# Substitutions in an antibody Fv against a carrier domain-containing protein

The target is a carrier domain-containing protein from *Eisenbergiella*.

Target sequence: MMEKNIEKKVFNIFNKFVSGDRLDLLWNKERDSCLTSEIWGFSALDMLVLYFEIEKEFNIKAESYMVLEYGFSTVNKILRILQGGEVKG

Starting Fv, with heavy chain (HC) and light chain (LC) each numbered sequentially: VH: EVQLVQSGAEVKKPGDSLKISCKGSGYNSFVNDWGWVRQKPGKGLEWMGIIFSYISFIRYSPSSLGQVSISVDKSISTAYLQWSSLKASDTAMYYCARLQLIKTGHRVSLYIEYWGQGTLVTVSS VL: QSVLTQPPSVSAAPGQKVTISCSGSNSNIGRGYVSWYQQLPETAPKLLIYENSYRASGIPDRFSGSKSGTSATLGITGLQTGDEADYYCGTHERNSLDWVFGTGTKVTVL

The predicted pose of the binder on its target:
């Protein structure tokens, strides 16, 4: 219930970066793939804005670029952080 | 009108410390991302670092990392560039910048929207 | 370290058109957005073009920008003596938070 609400919110944030049909494909098959890989195609600036959107949506604050770089590298890592209620500053 | 006003020119010797400033003002009152750009005599523009204000993160260029310190005081909308020990090779014009980070469609772009007037730093023995 | 390559100089008579190329790679221009800056003699740079082709506020429509593949182009029509300046392209890298400027182009009005 809370997990599905979190996943839905994260999906909606990703839809700002990936078109709907493409996002459905990637969400079903590539949630362990690196977001900056050719598969997802996120630039470093896209990752920064993605982090900002997640920070705003979940009212959290990470204070380290290393959390951004390592903890947010895949969809499943992002979901694990948000579902555990932890964002390391 | 948005303005970036920098501190005055400096004449220094090698080994001196220095902190220069850039104050932002105008109707666009929120503090966004800041940057510092240098231009050595007769050379092109070279970025030094960007302050990504929302996450309090500073990305230094490879040539600036460990050589300068960039900071911001949000309460007075002022960015700083600081040396602990100047070298003759630090002689340059230093521009502060306000960067705009914009998401258009599915892509993010970054560009320098406003520039300060420059602070000339001369370091000579 | 990445660099965006521009011709060192271009020149034309008043009223003519000049174009300035900015050559990069897929990791910057090809997958990113280009901005252009004008630096008049003894002055700070100012923004001309952002997001490849949008003019900054107050910039006349004789300045234009475009991008194709890994190259960007600034066009100046109706060249005036007041356009004599250095012009820089700029963009961000895809794989880092690094910025990069072009090498600069001096425009001379004959």
């Amino acid at each position: 219930m809370m997990e599905k609400n979190i996943e839905k919110k994260v999906f909606n944030i990703f839809n700002k970066f990936v078109s709907g049909d493409r996002l459905d494909l990637l969400w079903n098959k590539e949630r362990d793939s690196c977001l900056t890989s050719e598969i997802w195609g996120f630039s470093a600036l896209d990752m920064l804005v993605l982090y900002f959107e997640i920070e705003k949506e979940f009212n959290i604050k990470a204070e380290s670029y290393m959390v951004l770089e390592y903890g947010f590298s895949t969809v499943n890592k992002i979901l694990r952080i948000l579902q555990g209620g932890e964002v390391k500053g | 009108e948005v303005q970036l006003v920098q501190s005055g020119a400096e004449v220094k010797k090698p080994g001196d410390s220095l902190k220069i400033s850039c104050k932002g003002s105008g109707y666009n009152s929120f503090v966004n991302d800041w940057g510092w750009v240098r231009q050595k005599p007769g050379k092109g523009l070279e970025w030094m670092g960007i302050i990504f204000s929302y996450i309090s993160f500073i990305r230094y260029s490879p040539s600036s990392l460990g050589q300068v310190s960039i900071s911001v005081d949000k309460s007075i909308s002022t960015a700083y560039l600081q040396w602990s020990s100047l070298k003759a090779s630090d002689t340059a014009m230093y521009y502060c910048a306000r960067l705009q980070l914009i998401k258009t469609g599915h892509r993010v772009s970054l560009y320098i929207e406003y520039w300060g007037q420059g602070t000339l730093v001369t370091v000579s023995s | 370290q990445s660099v965006l390559t521009q011709p060192p100089s271009v020149s034309a008579a008043p009223g003519q058109k000049v174009t300035i190329s900015c050559s990069g790679s897929n990791s910057n221009i090809g997958r990113g957005y280009v901005s252009w800056y004008q630096q008049l003699p003894e002055t700070a740079p100012k923004l001309l073009i952002y997001e490849n082709s949008y003019r900054a506020s107050g910039i006349p429509d004789r300045f234009s920008g475009s991008k194709s593949g890994t190259s960007a182009t600034l066009g100046i029509t109706g060249l005036q003596t007041g356009d004599e300046a250095d012009y820089y392209c700029g963009t961000h890298e895809r794989n880092s938070l690094d910025w990069v400027f072009g090498t600069g182009t001096k425009v001379t009005v004959l």

Every structure and every effect of a sequence change described here is inferred from computational prediction rather than measured.

## 1. Substitution at LC 97

With LC L97F, in CDR-L3, the Fv is predicted to bind more weakly. Neither the leucine nor the phenylalanine version can be placed reliably on the target, so no contacts explain the difference. The starting design remains the incumbent.

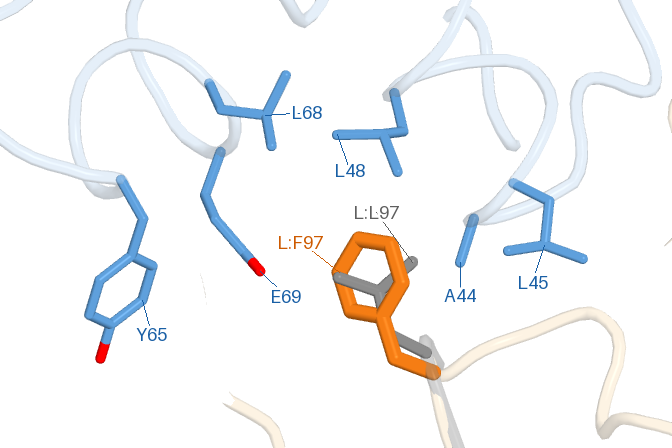
LC L97F near target Ala44, Leu45, Leu48 and Tyr65, with the old side chain gray, the new one orange and target residues blue. These views use one predicted model apiece and draw its polar contacts as dashes; only those that persist from model to model count as bonds in the text.

## 2. Substitution at HC 106

The CDR-H3 substitution HC H106Y is predicted to bind more tightly and becomes the incumbent. The histidine design has no dependable binding mode, whereas HC Tyr106 lies against target Lys16, Phe17, Val18 and Ser19. Its larger, less polar ring plausibly covers this partly hydrophobic stretch, where a helix ends, well enough to anchor the loop.

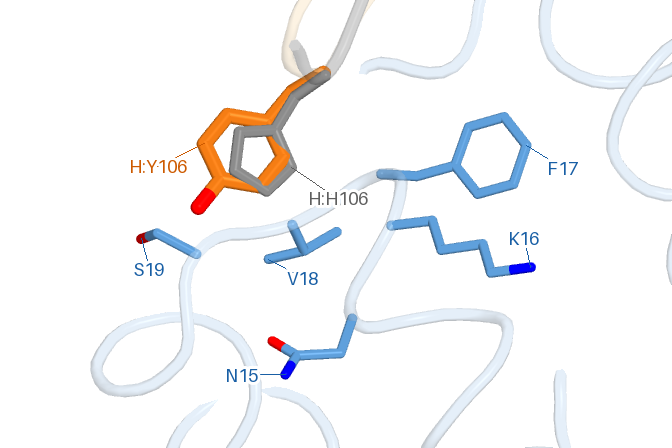
HC H106Y beside target residues Asn15 to Ser19.

## 3. Substitution at HC 103

HC K103Y, also in CDR-H3, is predicted to bind more weakly and is discarded. The lysine touches target Lys16 and Phe17 and hydrogen-bonds to the Lys16 backbone. Tyrosine gives up that bond, reaches target Val49 and bonds to Glu53. Hydrophobic contacts appear elsewhere, but HC Tyr106 leaves target Lys16, Phe17 and Val18, suggesting that the gains do not repay a displaced anchor.

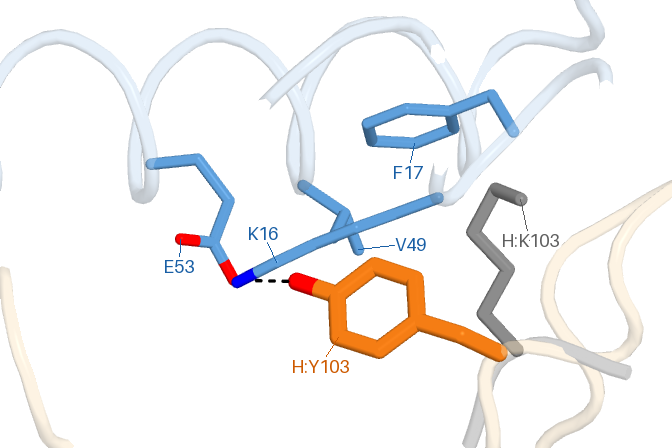
HC K103Y with target Lys16, Phe17, Val49 and Glu53, the old binder superposed on the new pose.

## 4. Substitutions at HC 107 and 109 and LC 97

Together, HC R107N, HC S109R and LC L97F are predicted to bind far more weakly. In the incumbent, which stands, HC Arg107 hydrogen-bonds to the backbone of target Phe17, HC Ser109 grazes Leu45, and LC Leu97 rests on Ala44, Leu45 and Tyr65. The variant has no reliable placement. L97F is unfavorable alone in trial 1, but its share here is unknown.

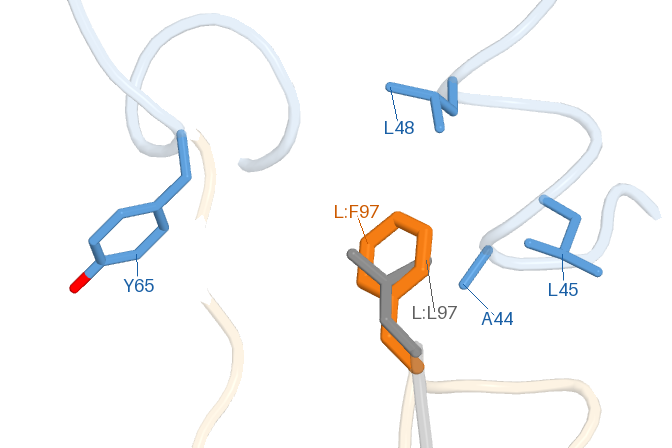
LC L97F with target Ala44, Leu45, Leu48 and Tyr65.

## 5. Substitution at LC 94

LC R94K leaves predicted binding about the same and is not adopted. This CDR-L3 residue trades a hydrogen bond to the backbone of target Gly41 for one to that of Thr36, while keeping its contact with Ser43 and its main-chain bond to Ala44. Either long, basic side chain appears adequate.

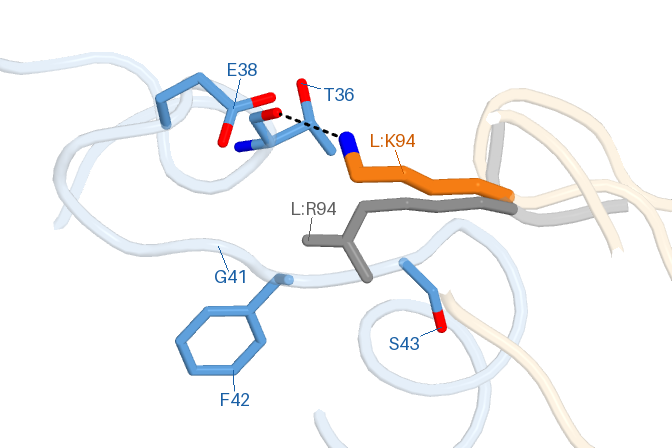
LC R94K with target Thr36, Gly41 and Ser43.

## 6. Substitutions at HC 52, 57 and 103 and LC 94

A variant carrying HC F52D, F57Y and K103Q with LC R94E is predicted to bind far more weakly and is dropped. The incumbent's CDR-H2 residues Phe52 and Phe57 meet target Leu48 and Tyr65, respectively, while HC Lys103 and LC Arg94 bond to the target backbone. No trustworthy pose survives. Aspartate beside a leucine is chemically unfavorable, although the charge changes at HC 103 and LC 94 could also contribute.

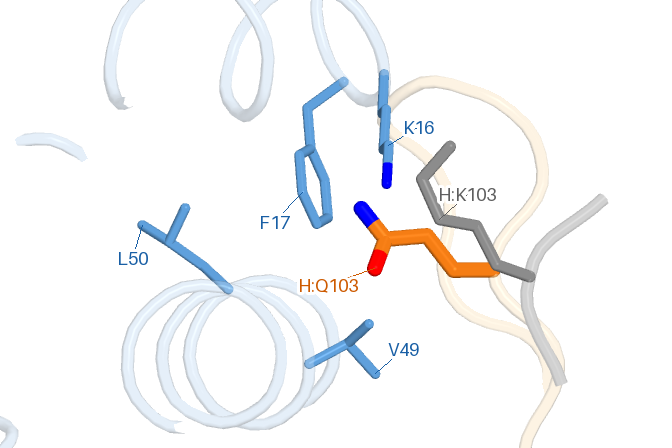
HC K103Q with target Lys16 and Phe17, the variant superposed on the earlier design's pose.

## 7. Substitution at HC 106

After HC Y106V, the design is predicted to bind more weakly, so tyrosine stays. The ring spans target Lys16 to Ser19, whereas the valine variant's position is uncertain. Hydrophobicity alone seems insufficient, perhaps because a short, branched side chain cannot cover the same surface.

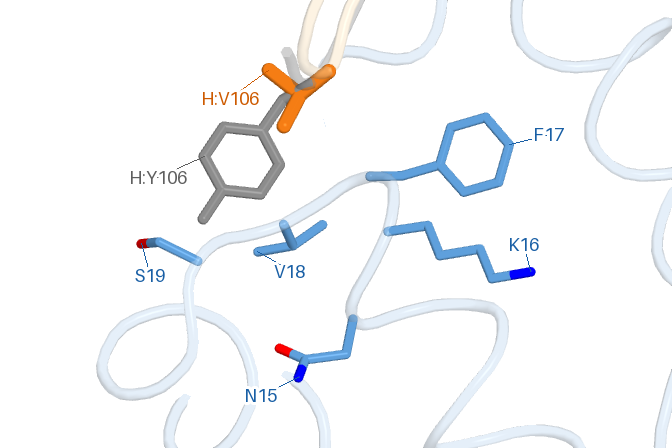
HC Y106V beside target residues Asn15 to Ser19.

## 8. Substitutions at HC 54 and 108 and LC 97

The combination of HC Y54N, HC V108N and LC L97E is predicted to bind far more weakly and is set aside. HC Tyr54 originally touches target Phe52, HC Val108 lies on Leu45, Asp46 and Val49, and LC Leu97 meets Ala44, Leu45 and Tyr65. Polar replacements at these largely nonpolar contacts may be why the model no longer settles on a complex.

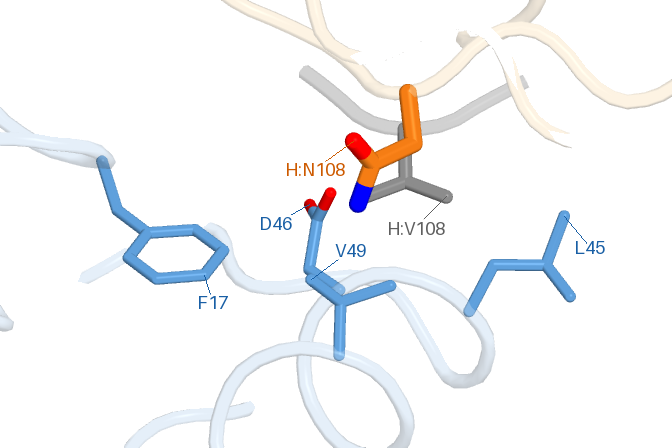
HC V108N with target Phe17, Leu45, Asp46 and Val49, the variant superposed on the earlier design's pose.

## 9. Substitutions at HC 52, 55 and 108

HC F52G, I55L and V108L are jointly predicted to bind far more weakly, leaving the incumbent unchanged. The original residues cover target Leu48 (HC Phe52), Leu48 and Tyr51 (HC Ile55), and Leu45, Asp46 and Val49 (HC Val108). The variant cannot be docked with confidence. Deleting the ring is the most drastic change, but the altered branching at the other sites may also matter.

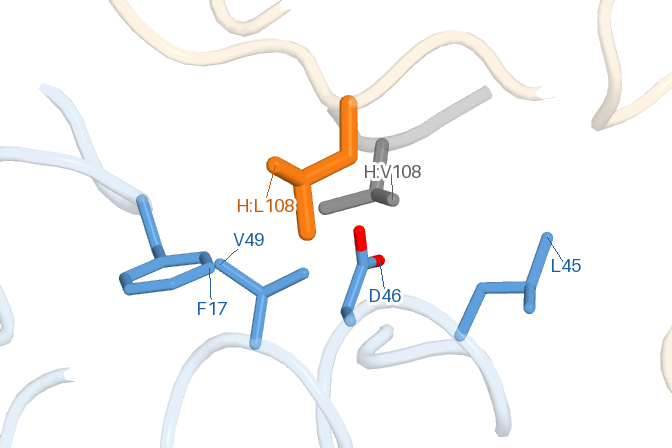
HC V108L with target Phe17, Leu45, Asp46 and Val49, the variant overlaid on the earlier design's pose.

## 10. Substitution at HC 108

With HC V108Y, in CDR-H3, the Fv is predicted to bind more tightly and becomes the incumbent. Tyrosine preserves valine's contacts with target Leu45 and Val49 and its main-chain hydrogen bond to Asp46, and extends to Phe17. HC Lys103 leaves Phe17, while HC Leu101 gains Leu45. The ring probably helps by bridging hydrophobic residues on two target helices.

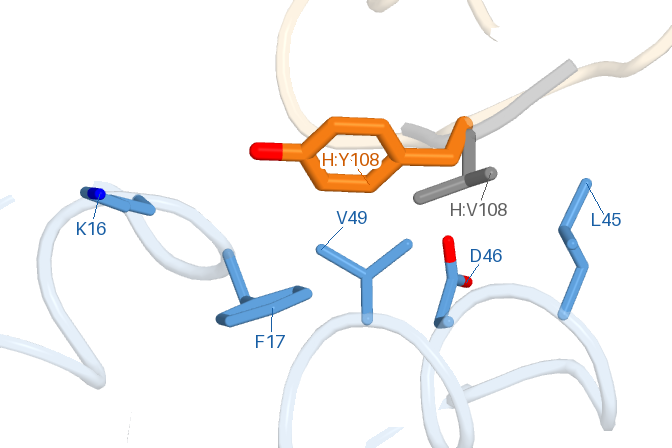
HC V108Y with target Phe17, Leu45, Asp46 and Val49.

## 11. Substitution at HC 57

Predicted binding is essentially unchanged by HC F57Y, which is not retained. Phenylalanine touches target Val67 in the current incumbent, whereas tyrosine finds no consistent partner. That contact appears to contribute little.

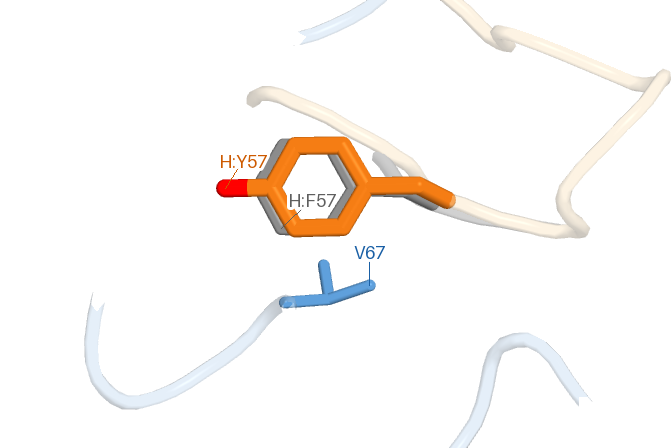
HC F57Y near target Val67.

## 12. Substitutions at HC 31, 33, 55 and 107

Combining HC V31S, D33F, I55Y and R107K gives a design predicted to bind more tightly, and all four are carried forward. In CDR-H1, position 31 makes no lasting contact before or after, while Phe33 reaches target Leu48 where aspartate had no regular partner. HC Ile55 lay on target Leu48, Tyr51 and Phe52; tyrosine touches Leu48, Glu55 and Leu68 and hydrogen-bonds to Glu55 and the backbones of Tyr51 and Phe52.

HC Lys107 forfeits arginine's salt bridge to target Asp46 and its bonds to the Phe17, Trp40 and Gly41 backbones. HC Tyr108 also loses its bond to Asp46. The new aromatic residues plausibly outweigh these losses, though none is tested alone.

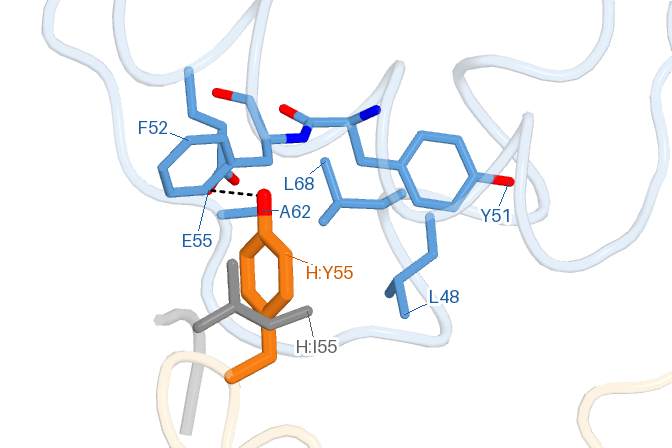
HC I55Y with target Leu48, Tyr51, Phe52, Glu55 and Leu68.

## 13. Substitutions at HC 106 and LC 94 and 96

The variant with HC Y106N, LC R94H and LC S96R is predicted to bind more weakly and is discarded. HC Asn106 keeps target Phe17 and Val18 but loses Asn15 and Ser19. LC His94 retains Ser43 and Ala44 without the bond to Gly41, and LC 96 only brushes Ala44 in either form. Reduced coverage at HC 106 would agree with trial 7, but is not isolated here.

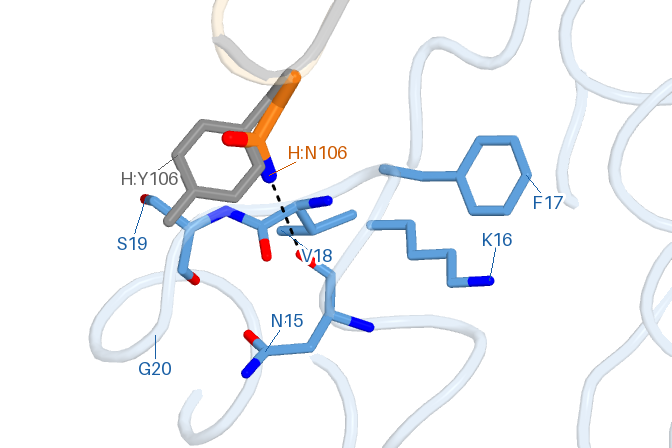
HC Y106N beside target residues Asn15 to Gly20.

## 14. Substitution at HC 103

HC K103N makes little difference to predicted binding, and lysine stays. Asparagine preserves the hydrogen bond to the backbone of target Lys16, although the packing against that residue disappears, as does the contact between HC Tyr55 and target Leu68. Since tyrosine loses this bond in trial 3, the bond may matter more than charge or length.

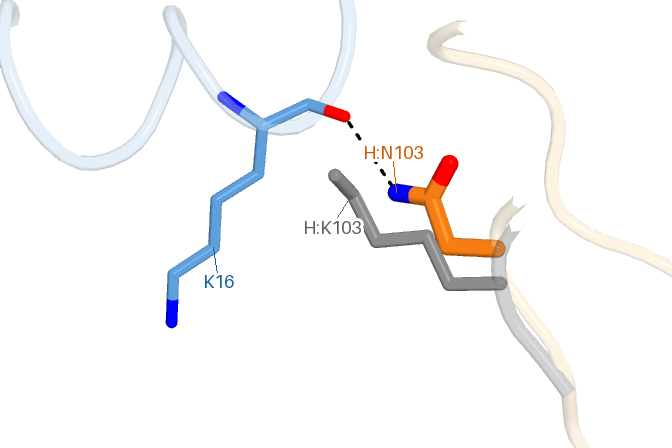
HC K103N with target Lys16.

## 15. Substitutions at HC 106 and 110 and LC 97

With HC Y106G, HC L110Y and LC L97F, the Fv is predicted to bind far more weakly, and the incumbent stands. Glycine reduces tyrosine's broad footprint to a faint contact with target Phe17, and HC Tyr110 only skims Leu45, which leucine engaged. LC Phe97 adds Ala44 and Leu48 to its Leu45 contact, and HC Tyr108 regains its Asp46 bond, but LC Arg94 disengages. The losses in CDR-H3 offer a likely, if partial, explanation.

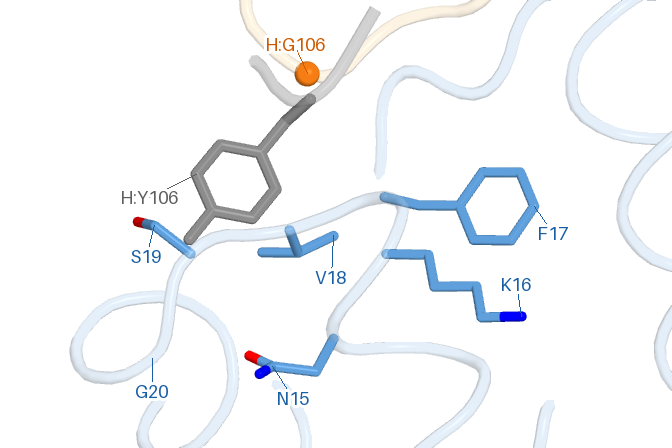
HC Y106G beside target residues Asn15 to Gly20.

## 16. Substitutions at HC 54 and 57 and LC 96

HC Y54E, HC F57Y and LC S96G together are predicted to bind more tightly and form the new incumbent. HC 54 still touches target Phe52, and HC 57 still meets Leu48 and Tyr65. LC 96 shifts its marginal contact from Ala44 to Leu45. LC Asn95 gains a main-chain hydrogen bond to Leu45, while LC Arg94 releases Gly41, Ser43 and Ala44. Glycine's flexibility may let CDR-L3 resettle, but the contacts do not single out a cause.

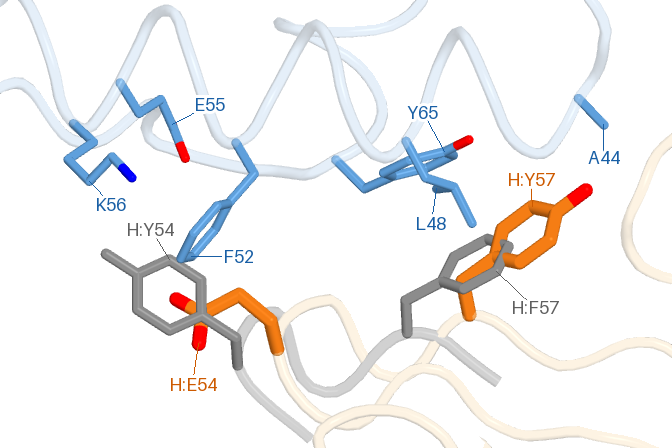
HC F57Y and Y54E with target Leu48, Phe52, Glu55 and Tyr65.

## 17. Substitutions at HC 33, 101, 105 and 106

A design bearing HC F33D, L101S, G105N and Y106H is predicted to bind far more weakly and is not kept. In the incumbent, HC Phe33 meets target Leu45, Leu101 covers Leu45 and Val49, Gly105 grazes Lys16, and Tyr106 spans Asn15 and Phe17 to Ser19. The variant lacks a credible pose, probably because several hydrophobic contacts become polar at once, including the reversal of trial 2.

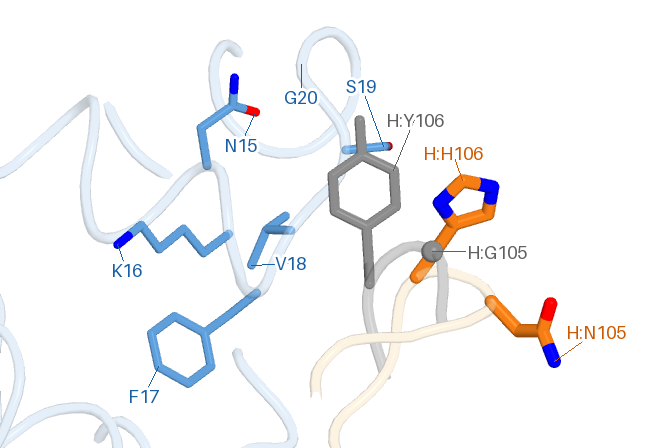
HC Y106H and G105N with target Asn15 to Gly20, the variant superposed on the earlier design's pose.

## What the predictions favor

The best design is that of trial 16, carrying HC V31S, D33F, Y54E, I55Y, F57Y, H106Y, R107K and V108Y with LC S96G. It has a confidently modelled interface and is predicted to bind far more tightly than the start.

Final sequence: VH: EVQLVQSGAEVKKPGDSLKISCKGSGYNSFSNFWGWVRQKPGKGLEWMGIIFSEYSYIRYSPSSLGQVSISVDKSISTAYLQWSSLKASDTAMYYCARLQLIKTGYKYSLYIEYWGQGTLVTVSS VL: QSVLTQPPSVSAAPGQKVTISCSGSNSNIGRGYVSWYQQLPETAPKLLIYENSYRASGIPDRFSGSKSGTSATLGITGLQTGDEADYYCGTHERNGLDWVFGTGTKVTVL

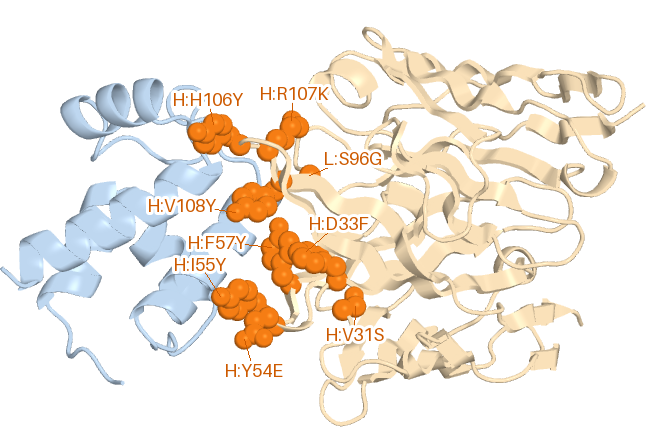
The final complex, with the target pale blue, the binder pale orange and side chains that differ from the start as orange spheres.

The predictions favor aromatic and aliphatic coverage of target Leu45, Leu48 and Val49, supplied by Phe33, Phe52, Tyr57, Leu101, Tyr108 and Leu110 of the HC and by LC Leu97. The firmest evidence, from single substitutions, supports tyrosine at HC 106, along target Asn15 to Ser19, and at HC 108, linking Phe17 to Leu45 and Val49. Tyrosine at HC 55, which combines packing with a hydrogen bond to target Glu55, is supported only as part of a group.

Polar contacts appear more adaptable. HC 103 accepts lysine or asparagine bonded to the backbone of target Lys16, and CDR-L3 engages Ala44 and Leu45 through its main chain. A salt bridge to Asp46 seems dispensable.

The models disfavor smaller residues at HC 106, tyrosine at HC 103, phenylalanine at LC 97 and, from combined substitutions only, small or polar replacements facing target Leu45, Leu48 and Val49.